# Mutational analysis of a minibinder against a YybH family protein

The surface that this 66-residue minibinder covers on its target, a YybH family protein from Actinomycetes, comprises an exposed strand edge, a helix bearing both hydrophobic and charged side chains, and the surrounding loops.

Target sequence: MSGVTDPATLPGVFADAFNSGDPAAVERLFEPGAVFVTEPGHLVSGAGRRQATGDFLRLGVPIAITLRHSYVSDDIALLIGDFVIAGTGPGGDPVHIEGTATDVARRGADGCWRYVIDNPPGTDR

Starting binder: EEEVDIEYIDLDALARMNPPDAEAAFIRRIRRIRQSGKSGRRRIRFRGSGSSLFLLQLYLRYLRDQ

This is the structural model for those sequences.
């Protein structure tokens, strides 16, 4: 399967990969240098971002994403999506996380769009 | 029918503390809740936002290390 050719579909493809529980499927959707905003004003990249992916996949709770806006200029896309992570996590603990992410994707030389900034805090202070 | 004992944790409220204090307080609260369950079935309900995901991540690491 080739990559994502329409940036507006990237959040849905990400949700599918995340819900599949496959770290490699999730990682294919990110540039190697992509950053993950862990809280307002703070970010991780590289090994730290990949560790965060693994941690959240172990939660075992699905994510649902509804794309609110997709703004594309050339090879840069701003993707604004409403997400909910809700269900029963490890040990039977209920989890409910929701927010509006403001993510950035970039079209690579291969024509495939990948996340470069994953920002679940969105505009939170 | 068995009664489930649930403790509520608001991750956003905890995240508003100073980060070192928030993380330590969070883990202490998790540990206390797990140790206090009379039926051995005490559960924790987590609520939060994208801004408090780092605390949820910390919880997941804590569980892995148990």
């Amino acid at each position: 399967m080739s990559g994502v050719t329409d940036p507006a579909t990237l959040p849905g493809v990400f949700a599918d990969a995340f819900n599949s529980g496959d770290p490699a499927a999730v990682e294919r959707l990110f540039e190697p240098g992509a950053v993950f905003v862990t809280e307002p004003g703070h970010l991780v990249s590289g090994a730290g971002r990949r560790q965060a992916t693994g941690d959240f996949l172990r939660l075992g709770v699905p994510i649902a994403i509804t794309l609110r806006h997709s703004y594309v200029s050339d090879d840069i896309a701003l993707l604004i999506g409403d997400f909910v992570i809700a269900g029963t996590g490890p040990g039977g603990d209920p989890v409910h996380i929701e927010g509006t992410a403001t993510d950035v994707a970039r079209r690579g030389a291969d024509g495939c769009w990948r996340y470069v900034i994953d920002n679940p805090p969105g505009t939170d202070r | 029918e068995e009664e489930v004992d649930i403790e509520y944790i608001d991750l956003d409220a905890l995240a508003r503390m100073n980060p070192p204090d928030a993380e330590a307080a969070f883990i202490r609260r998790i540990r206390r809740i797990r140790q206090s369950g009379k039926s051995g079935r005490r559960r924790i309900r987590f609520r939060g936002s994208g801004s408090s995901l780092f605390l949820l991540q910390l919880y997941l690491r804590y569980l892995r290390d148990q």

The binder's second strand pairs with target P94, H96 and E98, while its third helix lies against target D55, F56 and L59. All structures and binding changes are computational predictions, not laboratory measurements.

Each mutant is made from and compared with the reference, the best design so far, and its mutations are carried forward only if it becomes the new reference. Residues belong to the binder unless assigned to the target.

## 1. R43->Q and L53->N

R43, in the second strand, grazes target G91, G92 and D93; L53, in the third helix, rests against target F56 and P120. Predicted affinity falls sharply, and the mutant cannot be placed reliably. A polar amide probably suits this hydrophobic patch poorly, although R43->Q may contribute.

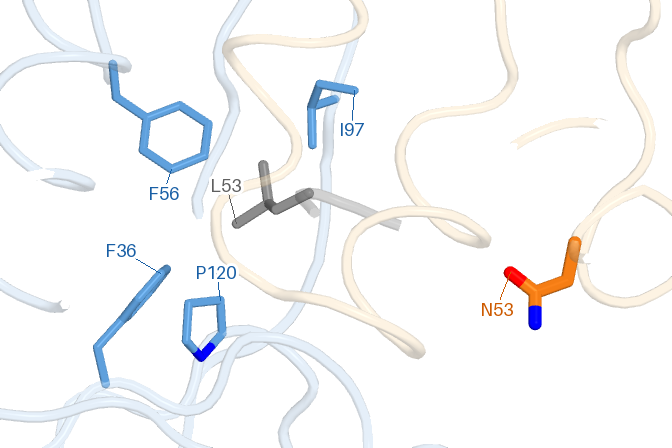
L53->N overlaid on the reference pose near target F36, F56, I97 and P120, with the old side chain gray, the new one orange and target residues blue. In every panel, a dashed line is a polar contact in that particular model; the text follows the consensus of the predictions, so the two can differ.

## 2. R34->N, R43->A, F46->L and L53->Y

R34, in the second helix, forms a salt bridge with target D93, and strand residue F46 contacts target D93 and V95; R43 and L53 sit as before. The mutations are expected to reduce affinity greatly, and no dependable pose emerges. Losing the salt bridge or crowding target F56 with tyrosine could each be responsible.

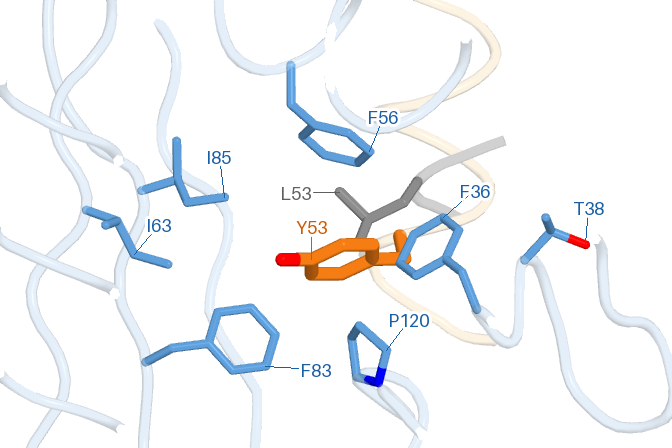
L53->Y among target F36, F56, F83 and P120.

## 3. I44->L, F46->V, R47->K and Q57->Y

I44, F46 and R47 run alongside target D93 to H96. Q57, in the third helix, touches target A52 and F56 and hydrogen-bonds to target D55. Predicted affinity decreases steeply. Without a credible pose, disturbed strand pairing cannot be distinguished from a poor fit of the bulky tyrosine.

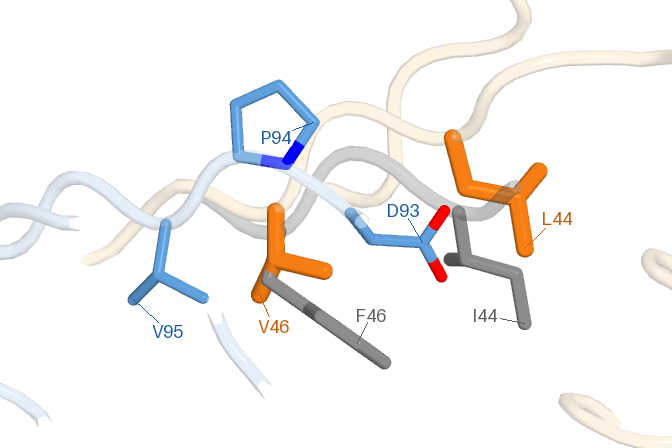
F46->V and I44->L beside target D93, P94 and V95.

## 4. S49->M and Q57->M

Loop residue S49 lightly contacts target I97, E98 and D124, while Q57 bonds to target D55. This pair of mutations is predicted to destabilize the complex severely, leaving its geometry uncertain. Methionine cannot reproduce the glutamine's hydrogen bond, which may account for part of the loss.

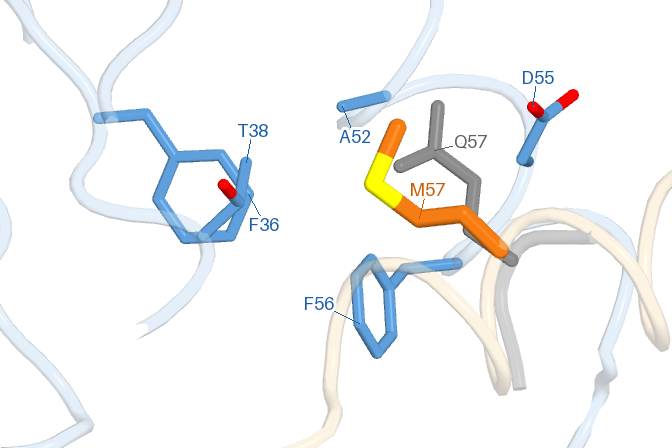
Q57->M near target A52, D55 and F56.

## 5. R45->Q and R64->M

Strand residue R45 leans on target P94. R64, late in the third helix, pairs with target D55 but also approaches the like-charged target R58. Predicted affinity falls. Q45 preserves the proline contact, whereas M64 finds no stable partner, and L56 and L60 lose contact with target F56. The salt bridge may help seat the helix despite the nearby repulsion.

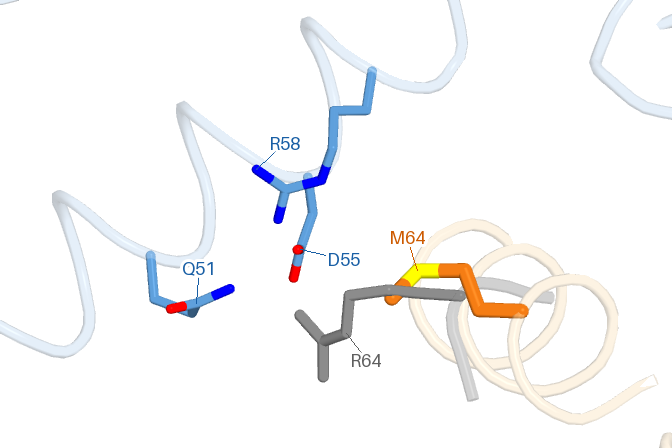
R64->M with target Q51, D55 and R58.

## 6. L11->T, R45->L, F46->V and F54->Q

L11, in the first helix, brushes target I97; R45 and F46 line the target strand; and F54, in the third helix, lies against target E39. A large decrease in predicted affinity follows, with no well-defined binding mode. Shrinking or polarizing three hydrophobic side chains might compromise the binder's fold as well as its interface.

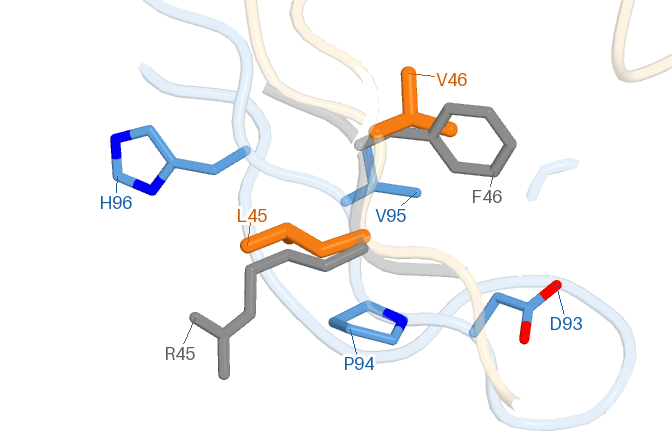
F46->V and R45->L opposite target D93 to H96.

## 7. P19->R, I44->V, F46->L and L60->A

P19, in the second helix, has no persistent target contact. I44 and F46 make backbone bonds to the target, and L60 touches target F56, L59 and P90. Predicted affinity rises substantially, and this mutant becomes the reference.

R19 adds a salt bridge to target E39 and a hydrogen bond to target T38. V44 and L46 retain the backbone bonds, A60 sits against target D55 and L59, and Y59 gains packing against target L59 and D93. The new charge pair and a closer fit of smaller side chains may both help, but neither effect is isolated.

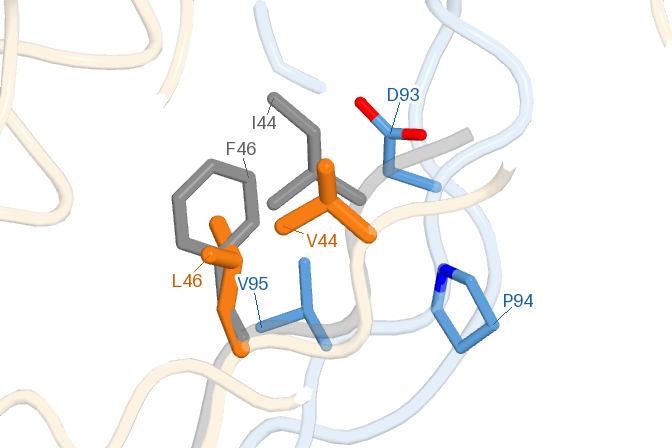
F46->L and I44->V beside target D93, P94 and V95.

## 8. Y8->V, R19->D, L46->F and Q57->R

Y8, in the first strand, lacks a stable target partner; R19 engages target T38 and E39, L46 touches target V95, and Q57 bonds to target D55. The mutant is expected to have much lower affinity. F46 keeps the strand contacts and R57 forms a salt bridge with target D55, but D19 loses both partners. Charge reversal near target E39 is a plausible contributor.

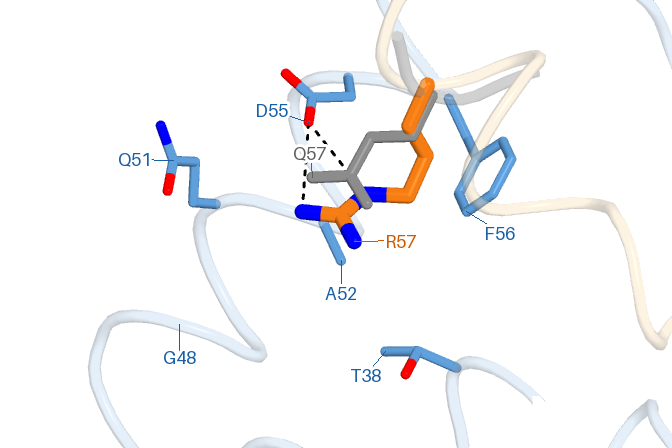
Q57->R near target Q51, A52, D55 and F56.

## 9. L46->I and S49->D

L46 pairs with target P94 and H96 and touches target V95, while S49 skims target D124. Predicted affinity decreases markedly. I46 maintains the same contacts, but D49 places a negative charge near target D124. Repulsion is a likely cause, though a cost from isoleucine's branching is not excluded.

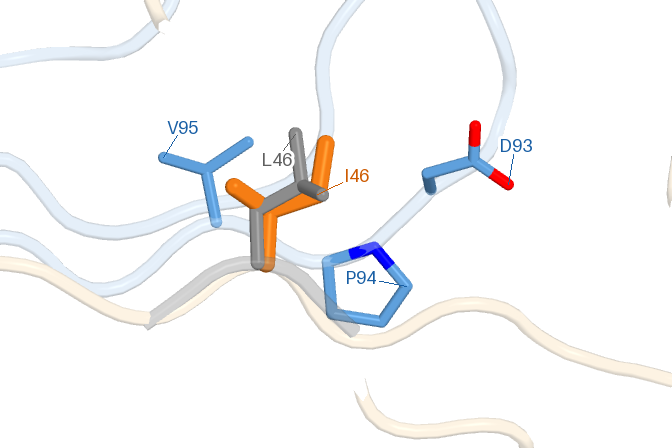
L46->I with target D93, P94 and V95.

## 10. L11->M, R16->E, S49->L and L63->H

In the first helix, L11 and R16 make glancing contacts with target I97 and R125, respectively. S49 is similarly peripheral, and L63, in the third helix, meets target G91. Together the mutations are predicted to destabilize the complex strongly. M11 now contacts target I97 and H63 target P90, while L49 remains marginal and E16 disengages. These modest changes do not explain so large a loss.

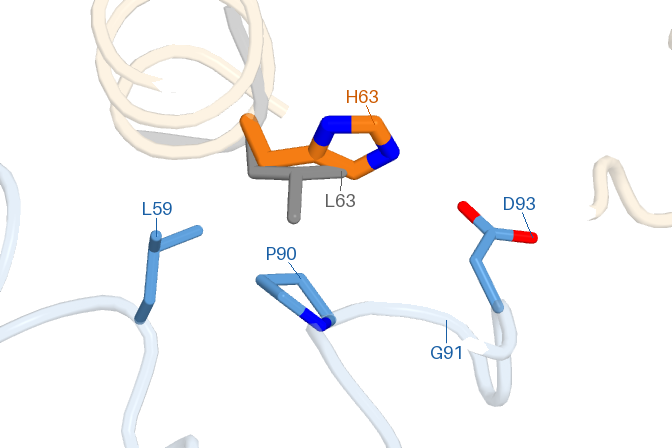
L63->H near target L59, P90, G91 and D93.

## 11. S51->A and Q57->M

Loop residue S51 hydrogen-bonds to target D124, as Q57 does to target D55. Predicted affinity falls far below that of the reference. Both replacements still pack against the target, but neither bond survives, suggesting that one or both aspartates need a polar partner.

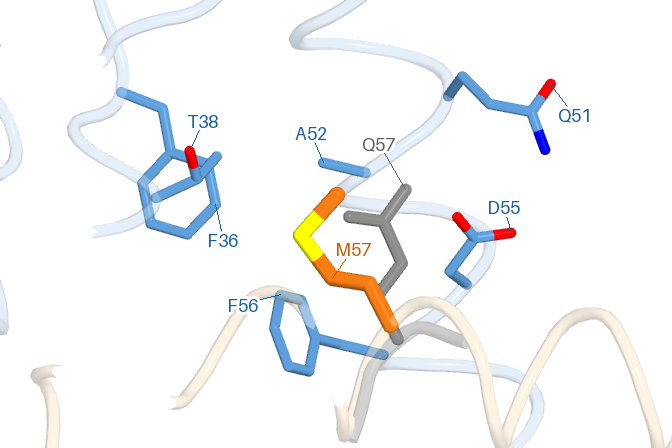
Q57->M among target T38, A52, D55 and F56.

## 12. Y59->F and R61->Q

Both positions lie in the third helix. Y59 contacts target L59 and hydrogen-bonds to target D93; R61 bonds to target Q51 and forms a salt bridge with target D55. Predicted affinity increases, making this mutant the new reference.

F59 retains the packing without the hydrogen bond, and Q61 both touches and hydrogen-bonds to target D55. Since R34 and R64 already pair with these aspartates, the hydroxyl and the extra charge may have cost more to desolvate than they returned.

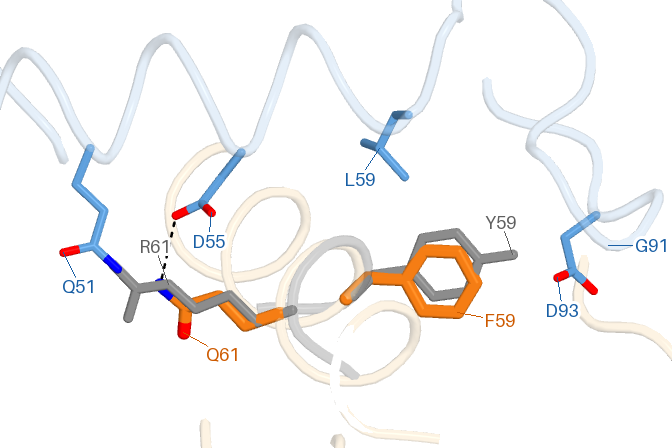
Y59->F and R61->Q with target Q51, D55, L59 and D93.

## 13. A15->R and F59->Y

A15, in the first helix, makes no consistent target contact, and F59 rests on target L59 and D93. The combination is expected to reduce affinity. R15 reaches target P40 and the backbone of target R125, and Y59 regains its bond to target D93, but L63 leaves target P90. The added hydrogen bonds apparently fail to offset the cost of accommodating these polar groups.

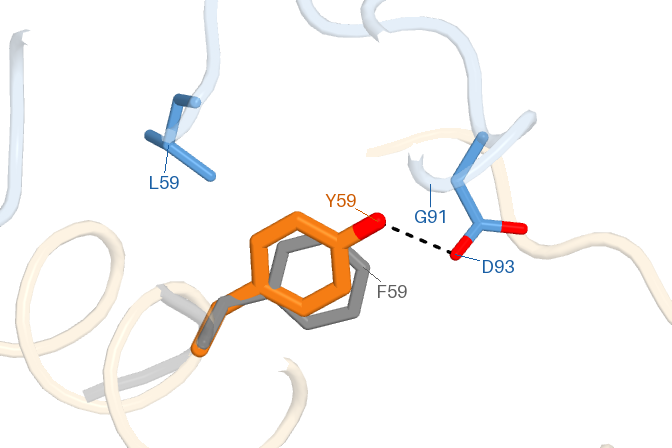
F59->Y beside target L59, G91 and D93.

## 14. A15->R and F54->G

A15 has no regular partner, whereas F54 lies against target E39. Predicted affinity decreases. R15 forms a salt bridge with target E39 and G54 a backbone bond with target T38, while R19 loses its own bond to that threonine and L63 again leaves target P90. Competition between the arginines or removal of the aromatic ring could be responsible.

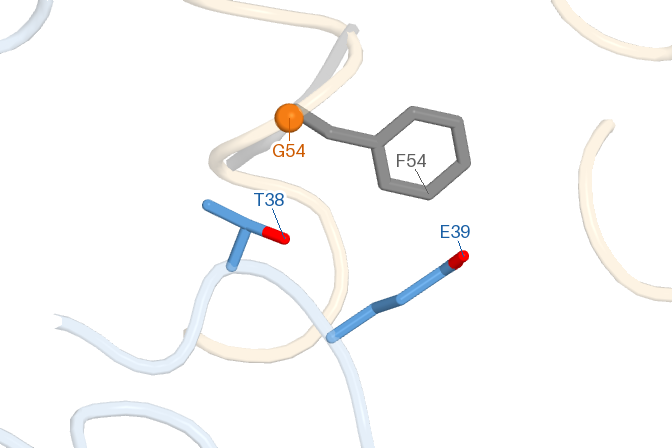
F54->G near target T38 and E39.

## 15. R43->H, G48->S, Q57->I and A60->K

R43 now bonds to the backbone of target G92, and strand residue G48 pairs with target H96 and E98. Q57 and A60 face the target helix around D55. Predicted affinity falls heavily, and no trustworthy pose remains. Larger residues at positions 48 and 60 may crowd the interface, and isoleucine's side chain cannot hydrogen-bond to target D55.

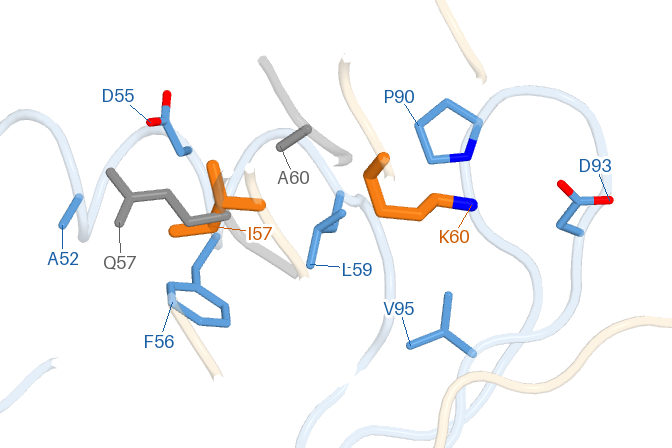
Q57->I and A60->K with target A52, D55, F56, L59 and P90.

## 16. I30->L and F54->G

I30, in the second helix, has no lasting target contact, and F54 adjoins target E39. The mutations are predicted to destabilize the complex. L30 remains unengaged, and G54 again exchanges side-chain packing for a backbone bond to target T38. The recurrence suggests that glycine costs packing or helix stability, although it is never tested alone.

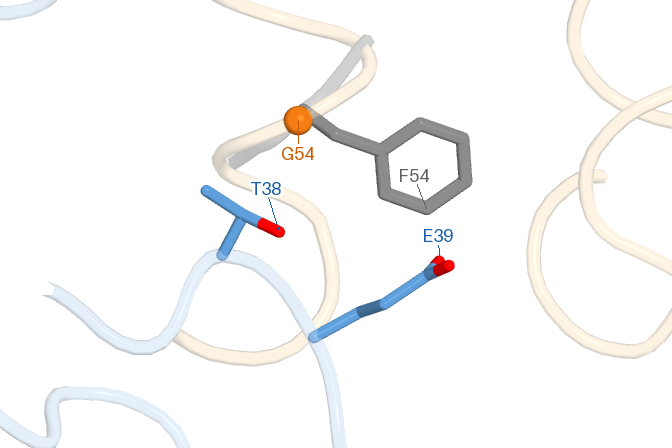
F54->G beside target T38 and E39.

## The final design and what the target favors

The best design is mutant 12, whose predicted affinity is far above that of the starting binder. It carries P19->R, I44->V, F46->L, Y59->F, L60->A and R61->Q, and its interface is modelled with confidence.

Final binder: EEEVDIEYIDLDALARMNRPDAEAAFIRRIRRIRQSGKSGRRRVRLRGSGSSLFLLQLFAQYLRDQ

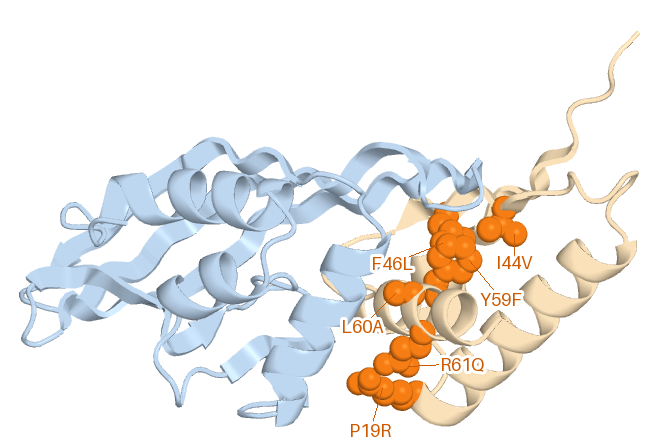
The final complex, with the target pale blue, the binder pale orange and side chains that differ from the start as orange spheres.

The predictions favor a binder strand whose backbone pairs with target D93 to E98 through positions 44, 46 and 48, with valine, leucine and glycine the best combination tried. Beside it, they favor a helix presenting hydrophobic L53, L56 and F59 and a small A60 to the patch around target F56, L59 and V95, flanked by F54 and L63.

Around this core, the preferred designs supply the target's acidic residues with positive charges or hydrogen-bond donors: R19 for target E39, R34 for target D93, S51 for target D124, and Q57, Q61 and R64 for target D55. The predictions disfavor acidic residues at 19 and 49, polar replacements for L53, glycine at 54 and every tested substitution of Q57. Because all mutants combine several mutations, these preferences are inferences, and additional contacts alone do not ensure higher predicted affinity.